# Shaping a nanobody against a Stage 0 sporulation protein A homolog

The starting design is a nanobody with no reliably predicted placement on its target, a Stage 0 sporulation protein A homolog from Eubacteriales.

Target sequence, possibly a single domain: MKIAICDDDKNELFRILSVLADYQTQRNIEFSYKPFDNSTELASNLLQEHYDIYLLDVVMPGLNGIELAKEIRSSDKAADIIFLTSSPEFAVESYTVKASNYLVKPV

Starting nanobody: QVQLQESGGGLVQAGGSLRLSCAASGITLSNNSLAWYRQTPGKQRERIAIIYDPDDTEYVDSVKGRFTISRDDAKNTMYLQMNSLIPEDTAVYYCNLITIRNGEATQFWGRGTQVTVSS

Predicted complex (target, then binder):
């Protein structure tokens, strides 16, 4: 299982990675994670790689999380998209990209 | 080659204090995520404290107010100050580092140090 994580705040990236690493240790499950601190870099990476799960922040410079999810959906209708954000006001808009979940930090 | 080495564990009376150290070699602590975990026999390893930078720390409820995580980047060492210890704090304590290199996340663990709190 491959997980892409995108958040322009490096401390938030590490926070998410630490939660996933802790979960993997507790459950003895094998995941691979790829962190992106730049939404346009993840968008460009989609030409070369596919992920099973996308964990996205919403408020980011350049492509925001909703725009990035639209880019993901243009080539992958089945991947799970989960928003992890401090901004609850975009939850309705997550329907437009068929997000699997919308989680408000802190979780 | 990255190595994390814990020290400072031992036997202490309830109500006492210990300071754990985690010295790193082969990697700098700056710009990386650092945490302390603990594990009792037969239970899963639990993250108890994490530090992202000197002003961004998190603790589980069971250690809040008693434990303080800190880092000294000049000495390449992370610390855990443990005060007001109780027998329930008896565990093997592990330091943990997560780094991002070449777009990949990598996790490193220390060997662990035993802390035993007697009543």
């Amino acid at each position: 299982m491959k997980i892409a994580i995108c958040d322009d705040d490096k401390n938030e990236l590490f926070r998410i990675l630490s939660v996933l690493a802790d979960y993997q240790t507790q459950r003895n499950i094998e995941f691979s994670y790829k962190p992106f601190d730049n939404s346009t870099e993840l968008a460009s990476n989609l030409l070369q790689e596919h992920y099973d799960i996308y964990l996205l922040d919403v408020v980011m410079p350049g492509l925001n999380g909703i725009e990035l999810a639209k880019e993901i959906r243009s080539s992958d209708k089945a991947a799970d998209i989960i928003f992890l954000t401090s901004s609850p006001e975009f939850a309705v808009e997550s329907y437009t990209v068929k997000a699997s979940n919308y989680l408000v930090k802190p979780v | 080659q990255v190595q994390l080495q814990e020290s400072g564990g031992g036997l202490v009376q309830a109500g006492g204090s210990l300071r754990l150290s985690c010295a790193a070699s082969g990697i700098t602590l700056s710009n990386n995520s650092l945490a302390w975990y603990r594990q009792t026999p037969g239970k899963q390893r639990e993250r108890i404290a994490i530090i992202y930078d000197p002003d961004d720390t998190e603790y589980v409820d069971s250690v809040k107010g008693r434990f303080t995580i800190s880092r000294d980047d000049a000495k390449n060492t992370m610390y855990l100050q443990m005060n007001s210890l109780i027998p329930e704090d008896t565990a093997v304590y592990y330091c943990n580092l997560i780094t991002i290199r070449n777009g990949e996340a990598t996790q490193f663990w220390g060997r662990g140090t035993q802390v035993t709190v007697s009543s």

All structures, and all verdicts on whether binding improves, weakens or holds, are computed rather than measured. Numbering runs sequentially along each chain, without an antibody scheme. Each candidate carries one substitution in the template, meaning the best design so far.

## 1. Y52D

Q: What happens when aspartate replaces the binder's Tyr52 in CDR2?

A: Y52D is predicted to destabilize the complex and is dropped. A large aromatic ring gives way to a short, charged group. Losing packing surface may be the cost, but neither version is placed reliably enough to show it.

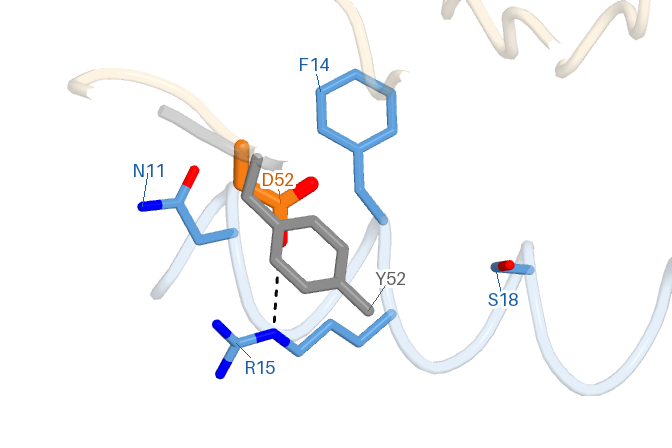
Y52D, with the old side chain gray, the new one orange, and target Asn11, Phe14, Arg15 and Ser18 blue. These views use one predicted model apiece and draw its polar contacts as dashes; the text counts only contacts that most of the models share.

## 2. T99S

Q: Does trimming the binder's Thr99 in CDR3 to serine matter?

A: T99S scores about level with the template, which stays. Serine keeps the hydroxyl and loses a methyl group; no dependable contacts emerge for either residue.

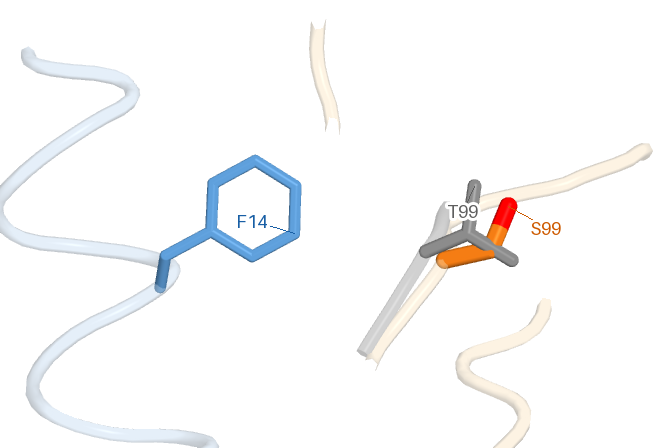
T99S, shown with target Phe14.

## 3. I98D

Q: How does an acid fare in place of the binder's Ile98 in CDR3?

A: I98D leaves the ranking essentially unchanged and is not kept. Exchanging a hydrocarbon for a charge is chemically drastic, but with both poses uncertain, the tolerance goes unexplained.

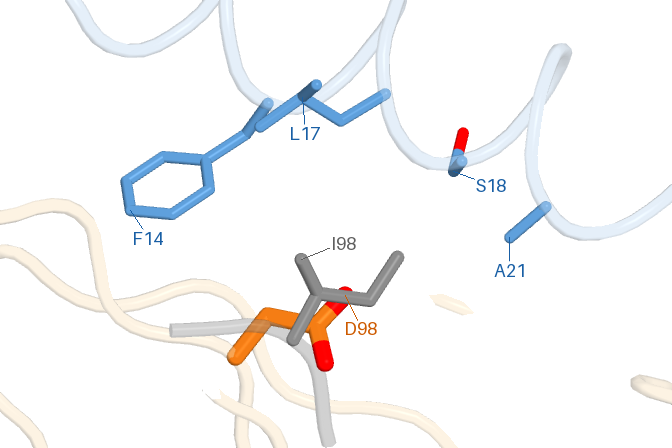
I98D, with target Phe14, Leu17, Ser18 and Ala21.

## 4. E58S

Q: What if the binder's Glu58 in CDR2 becomes serine?

A: E58S ranks alongside the template, so glutamate remains. The side chain shortens and loses its negative charge, while the nanobody's placement stays unresolved.

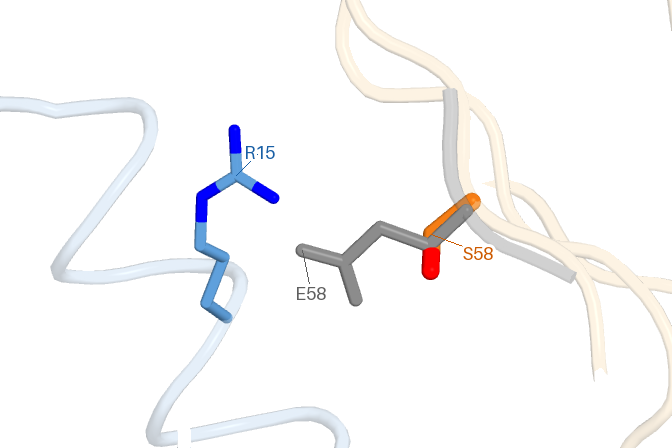
E58S, shown with target Arg15.

## 5. Y52H

Q: How does histidine compare with tyrosine at binder position 52?

A: Y52H makes no appreciable difference and is set aside. Since aspartate ranks lower here, a ring may be useful, although there is no trustworthy pose to confirm this.

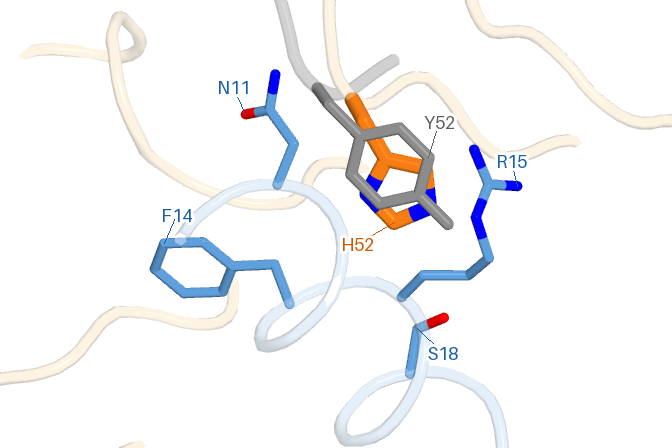
Y52H, with target Asn11, Phe14, Arg15 and Ser18.

## 6. E104Q

Q: What follows from neutralizing the binder's Glu104 in CDR3?

A: With E104Q, predicted stability holds steady and the template stands. An amide replaces an acid of similar size, and contacts are uncertain for both.

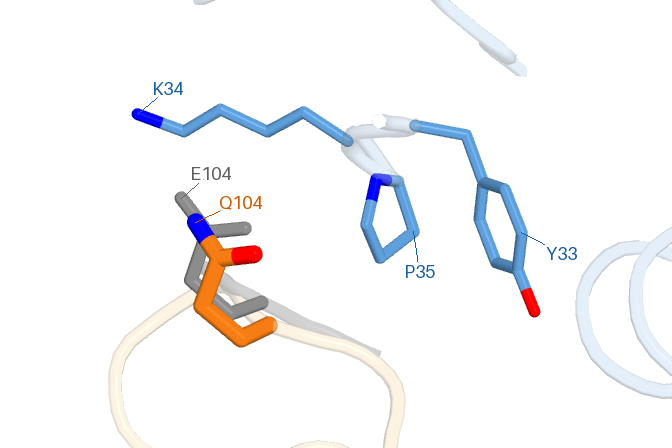
E104Q, with target Tyr33, Lys34 and Pro35.

## 7. A105L

Q: What does leucine do in place of the binder's Ala105 in CDR3?

A: A105L scores about the same and is not adopted. Alanine has no reliable placement, whereas leucine rests against target Leu17. The two hydrophobic side chains suit each other, yet the contact brings no evident gain.

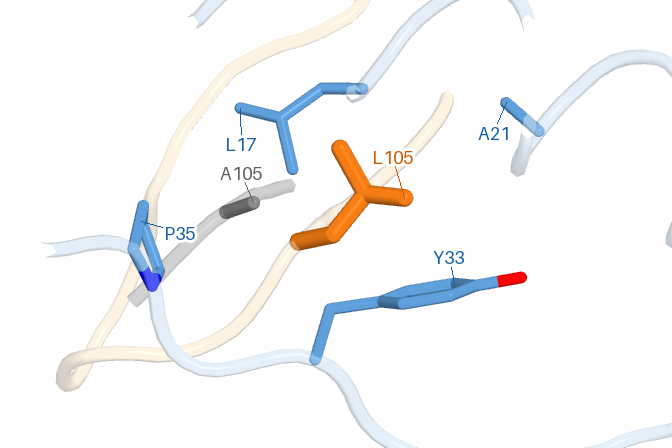
A105L, with target Leu17, Ala21, Tyr33 and Pro35.

## 8. G103D

Q: What if the binder's Gly103 in CDR3 acquires an acidic side chain?

A: G103D roughly ties with the template, which is retained. Glycine's position is uncertain; aspartate lies against target Lys34 but also near the negatively charged target Glu41. Repulsion may cancel whatever the new contact offers.

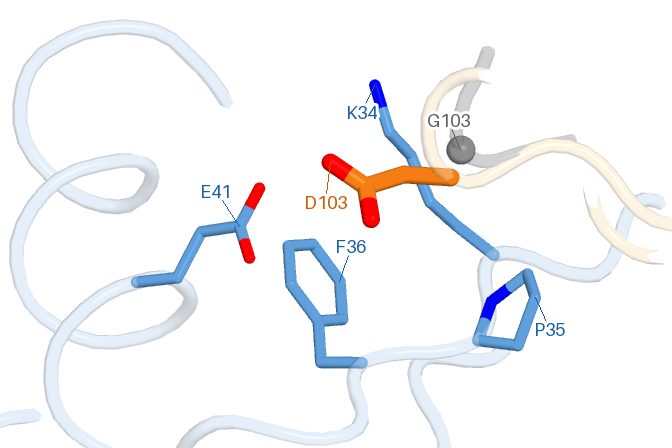
G103D, with target Lys34, Pro35, Phe36 and Glu41.

## 9. D56I

Q: How does a hydrophobic residue fare at the binder's Asp56 in CDR2?

A: D56I has little effect on the ranking and goes no further. Isoleucine removes a charge and adds nonpolar bulk, but neither design settles into a clear pose.

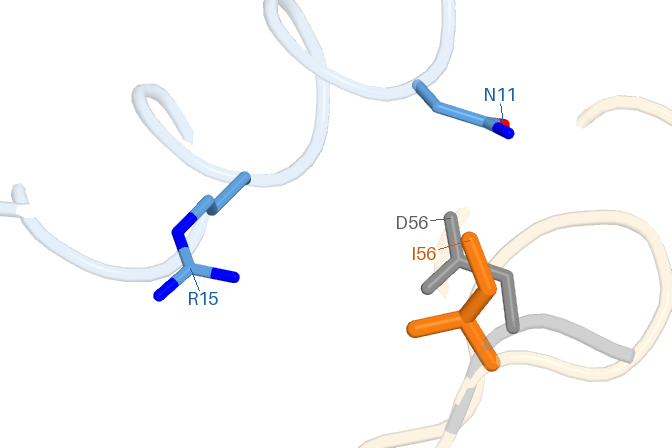
D56I, shown with target Asn11 and Arg15.

## 10. A105Y

Q: What about an aromatic ring at binder position 105?

A: A105Y is predicted to be about neutral, so alanine stays. Neither residue has dependable contacts. Together with leucine's result, this suggests that bulk here is not enough to help the starting design.

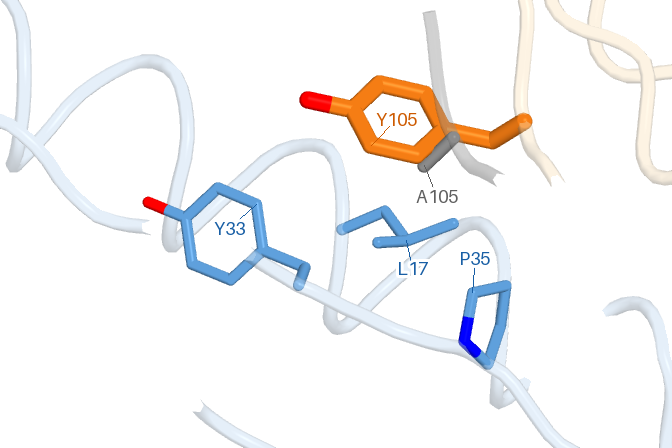
A105Y, with target Leu17, Tyr33 and Pro35.

## 11. I98S

Q: How does a small polar residue compare with the binder's Ile98?

A: I98S ranks about even with the template and is left behind. Serine meets target Phe14, whereas isoleucine's contacts are unresolved. So small a side chain probably offers the ring little surface.

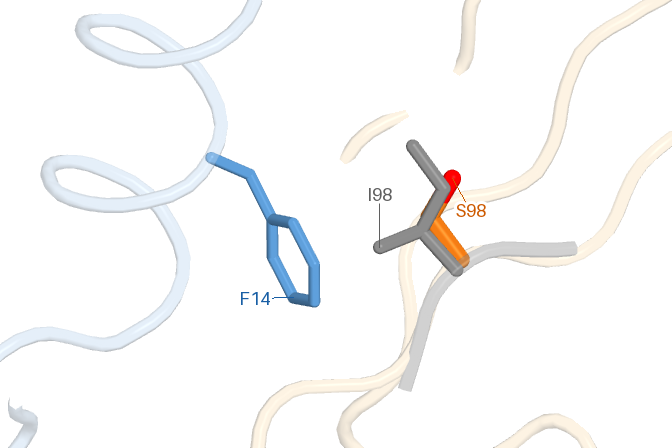
I98S and target Phe14, with the old binder laid onto the new pose.

## 12. N31D

Q: Does a negative charge at the binder's Asn31 in CDR1 change anything?

A: N31D scores much like the template and is not kept. Asparagine cannot be placed with confidence, and aspartate only grazes target Lys10 and Phe14, without a salt bridge to the lysine.

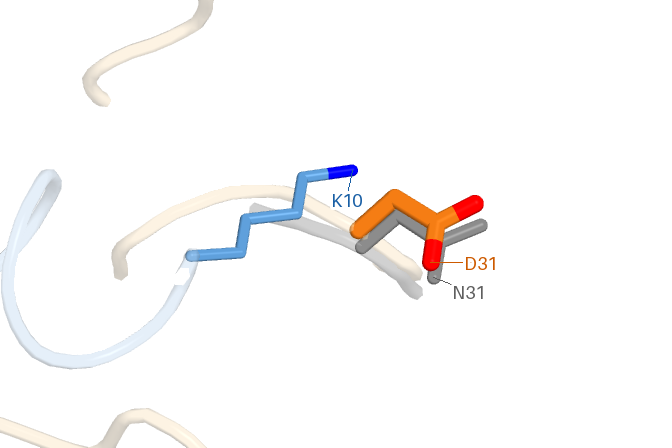
N31D, shown with target Lys10.

## 13. N31H

Q: What does histidine do at the same position?

A: N31H leaves both the ranking and the template much as they are. In place of the uncertainly positioned asparagine, histidine just brushes target Phe14. Both substitutions suggest a site on the rim of the interface.

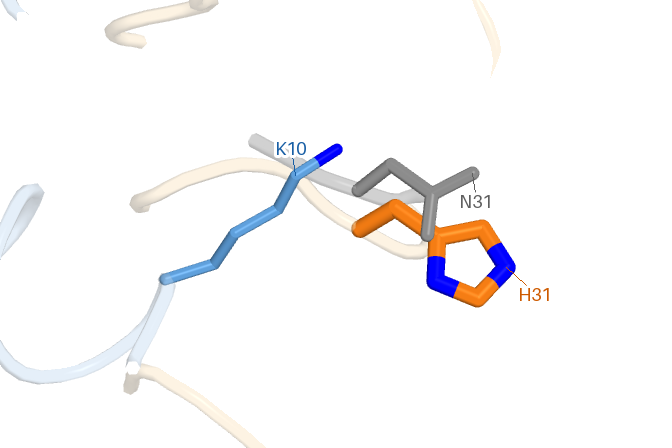
N31H, shown with target Lys10.

## 14. Q107E

Q: What if the binder's Gln107 in CDR3 becomes glutamate?

A: Q107E produces no clear shift and is set aside. Glutamine's contacts are uncertain, and glutamate scarcely reaches target Ala21, whose methyl group offers no partner for a charge.

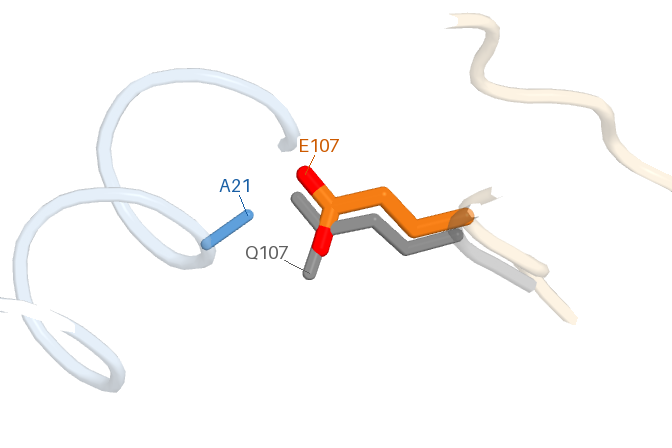
Q107E, shown with target Ala21.

## 15. S33A

Q: What comes of removing the hydroxyl from the binder's Ser33 in CDR1?

A: S33A is predicted to stabilize the complex, and this candidate becomes the template. Where serine has no reliable placement, alanine sits against target Phe14. A plain methyl group plausibly suits the ring better than a hydroxyl, which is costly to bury without a hydrogen-bond partner.

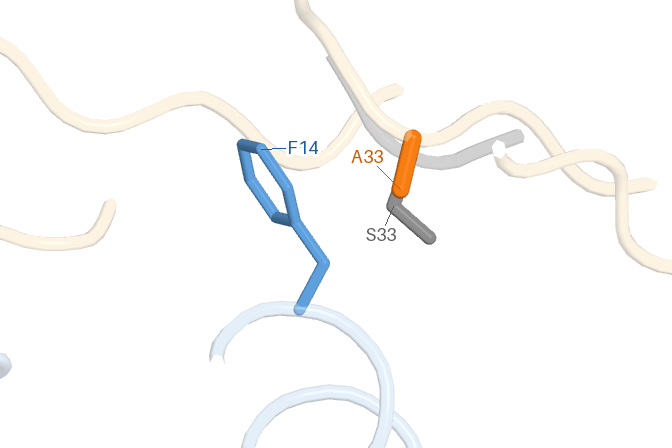
S33A, shown with target Phe14.

## 16. G103N

Q: With S33A in place, how does asparagine fare at the binder's Gly103?

A: G103N scores far above the template and is carried forward. Glycine only skims target Lys34 and Pro35, while asparagine hydrogen-bonds to the backbone of Pro35 and packs against target Phe36. Elsewhere, binder Tyr37 gains contact with target Asp22, binder Tyr52 loses its hydrogen bond to target Ser18, and binder Ala105 leaves Pro35.

The amide may anchor CDR3 to this target strand. Unlike aspartate, it can donate a hydrogen bond and brings no negative charge toward target Glu41. Aspartate's result comes from a template without S33A, however, so the comparison is imperfect.

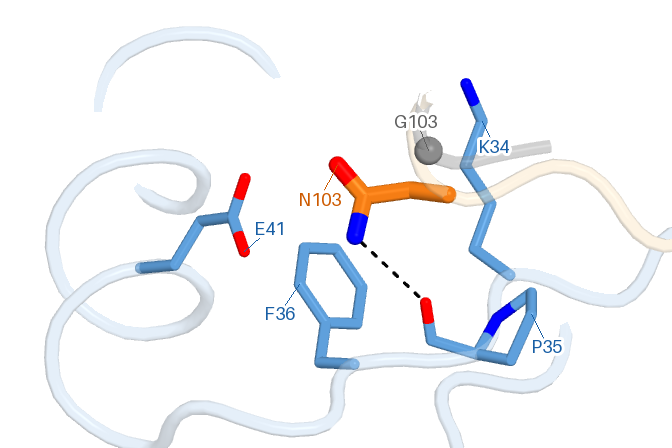
G103N, with target Lys34, Pro35, Phe36 and Glu41.

## 17. I100W

Q: What happens when tryptophan replaces the binder's Ile100 in CDR3?

A: I100W ranks far lower, and the template keeps isoleucine. That residue nestles among target Leu13, Phe14, Leu17 and Pro35. Tryptophan keeps all but Leu17 and also reaches target Lys10 and Asp37.

Farther away, binder Arg47 loses its salt bridge to target Asp22, and binder Tyr37 loses its packing there. Binder Tyr52 regains its hydrogen bond to target Ser18 but parts from target Asn11. The bulky ring seems to fit the hydrophobic patch poorly, shifting the nanobody at the expense of distant contacts.

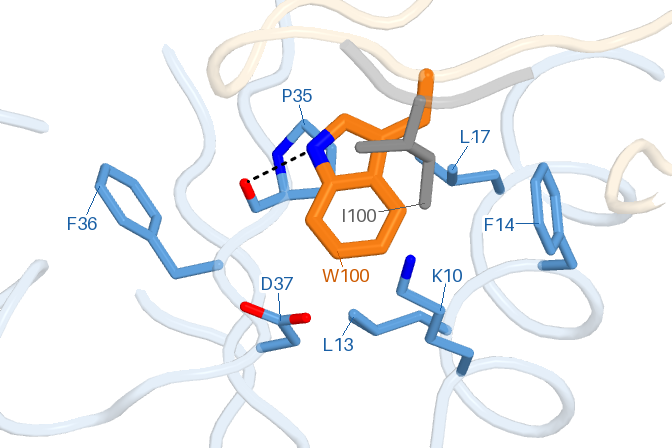
I100W, with target Lys10, Leu13, Phe14, Leu17, Pro35, Phe36 and Asp37.

## 18. I98M

Q: How does methionine compare with the binder's Ile98?

A: I98M ranks higher than the template and is kept. Isoleucine contacts target Phe14 and Ser18; methionine retains Phe14 and trades the polar Ser18 for target Leu17. Its flexible, unbranched chain may follow the hydrophobic surface better, apparently outweighing a lost hydrogen bond from binder Arg47 to target Ser18. Aspartate and serine make little difference here in the starting design, so the preference may depend on a settled pose.

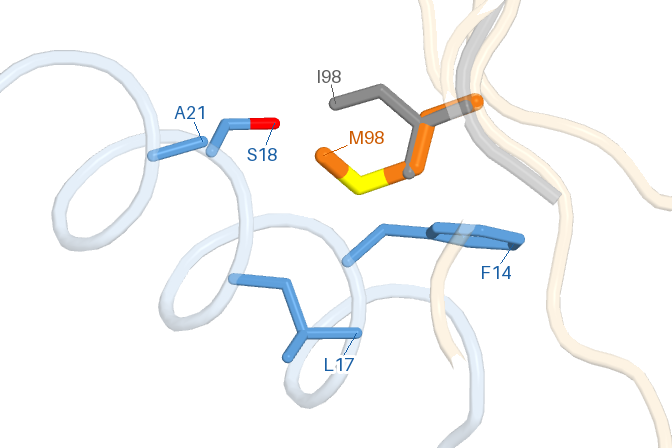
I98M, with target Phe14, Leu17, Ser18 and Ala21.

## What this target wants from a binder

The best design combines S33A, G103N and I98M. It ranks far above the start and has a confidently predicted interface.

Final nanobody: QVQLQESGGGLVQAGGSLRLSCAASGITLSNNALAWYRQTPGKQRERIAIIYDPDDTEYVDSVKGRFTISRDDAKNTMYLQMNSLIPEDTAVYYCNLMTIRNNEATQFWGRGTQVTVSS

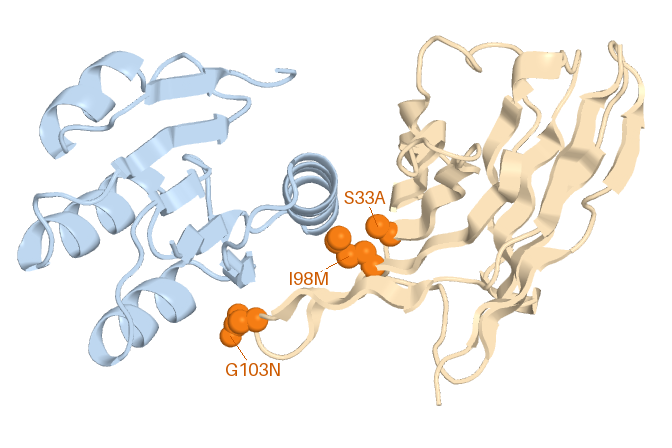
The final complex, with the target pale blue, the binder pale orange, and the side chains changed by S33A, I98M and G103N as orange spheres.

The predictions favor a hydrophobic center over the target helix bearing Leu13, Phe14 and Leu17. The binder covers it with small Ala33, flexible Met98 and medium-sized Ile100, while its Ala105 also meets Leu17. Beside them, the ring of binder Tyr52 lies against target Asn11, Phe14 and Arg15. At binder position 103, the favored side chain is a neutral amide that bonds to the backbone of target Pro35.

Polar contacts surround this center. In CDR2, binder Asp53 hydrogen-bonds to target Asn11, and binder Asp56 and Glu58 form salt bridges with target Arg15, though removing either of those two charges has little effect in the starting design. The framework also contributes: binder Tyr37 and Arg47 engage target Asp22 through a hydrogen bond and a salt bridge respectively, and binder Gln44 bonds to the backbone of target Gln26.

The predictions argue against tryptophan at binder position 100 and aspartate at 52. In the starting design, they show no benefit from an acid at 103, extra bulk at 105, or the substitutions tried at 31 and 107. Overall, they favor nonpolar side chains sized to fit around target Phe14 and Leu17, supported by a hydrogen bond to the neighboring strand.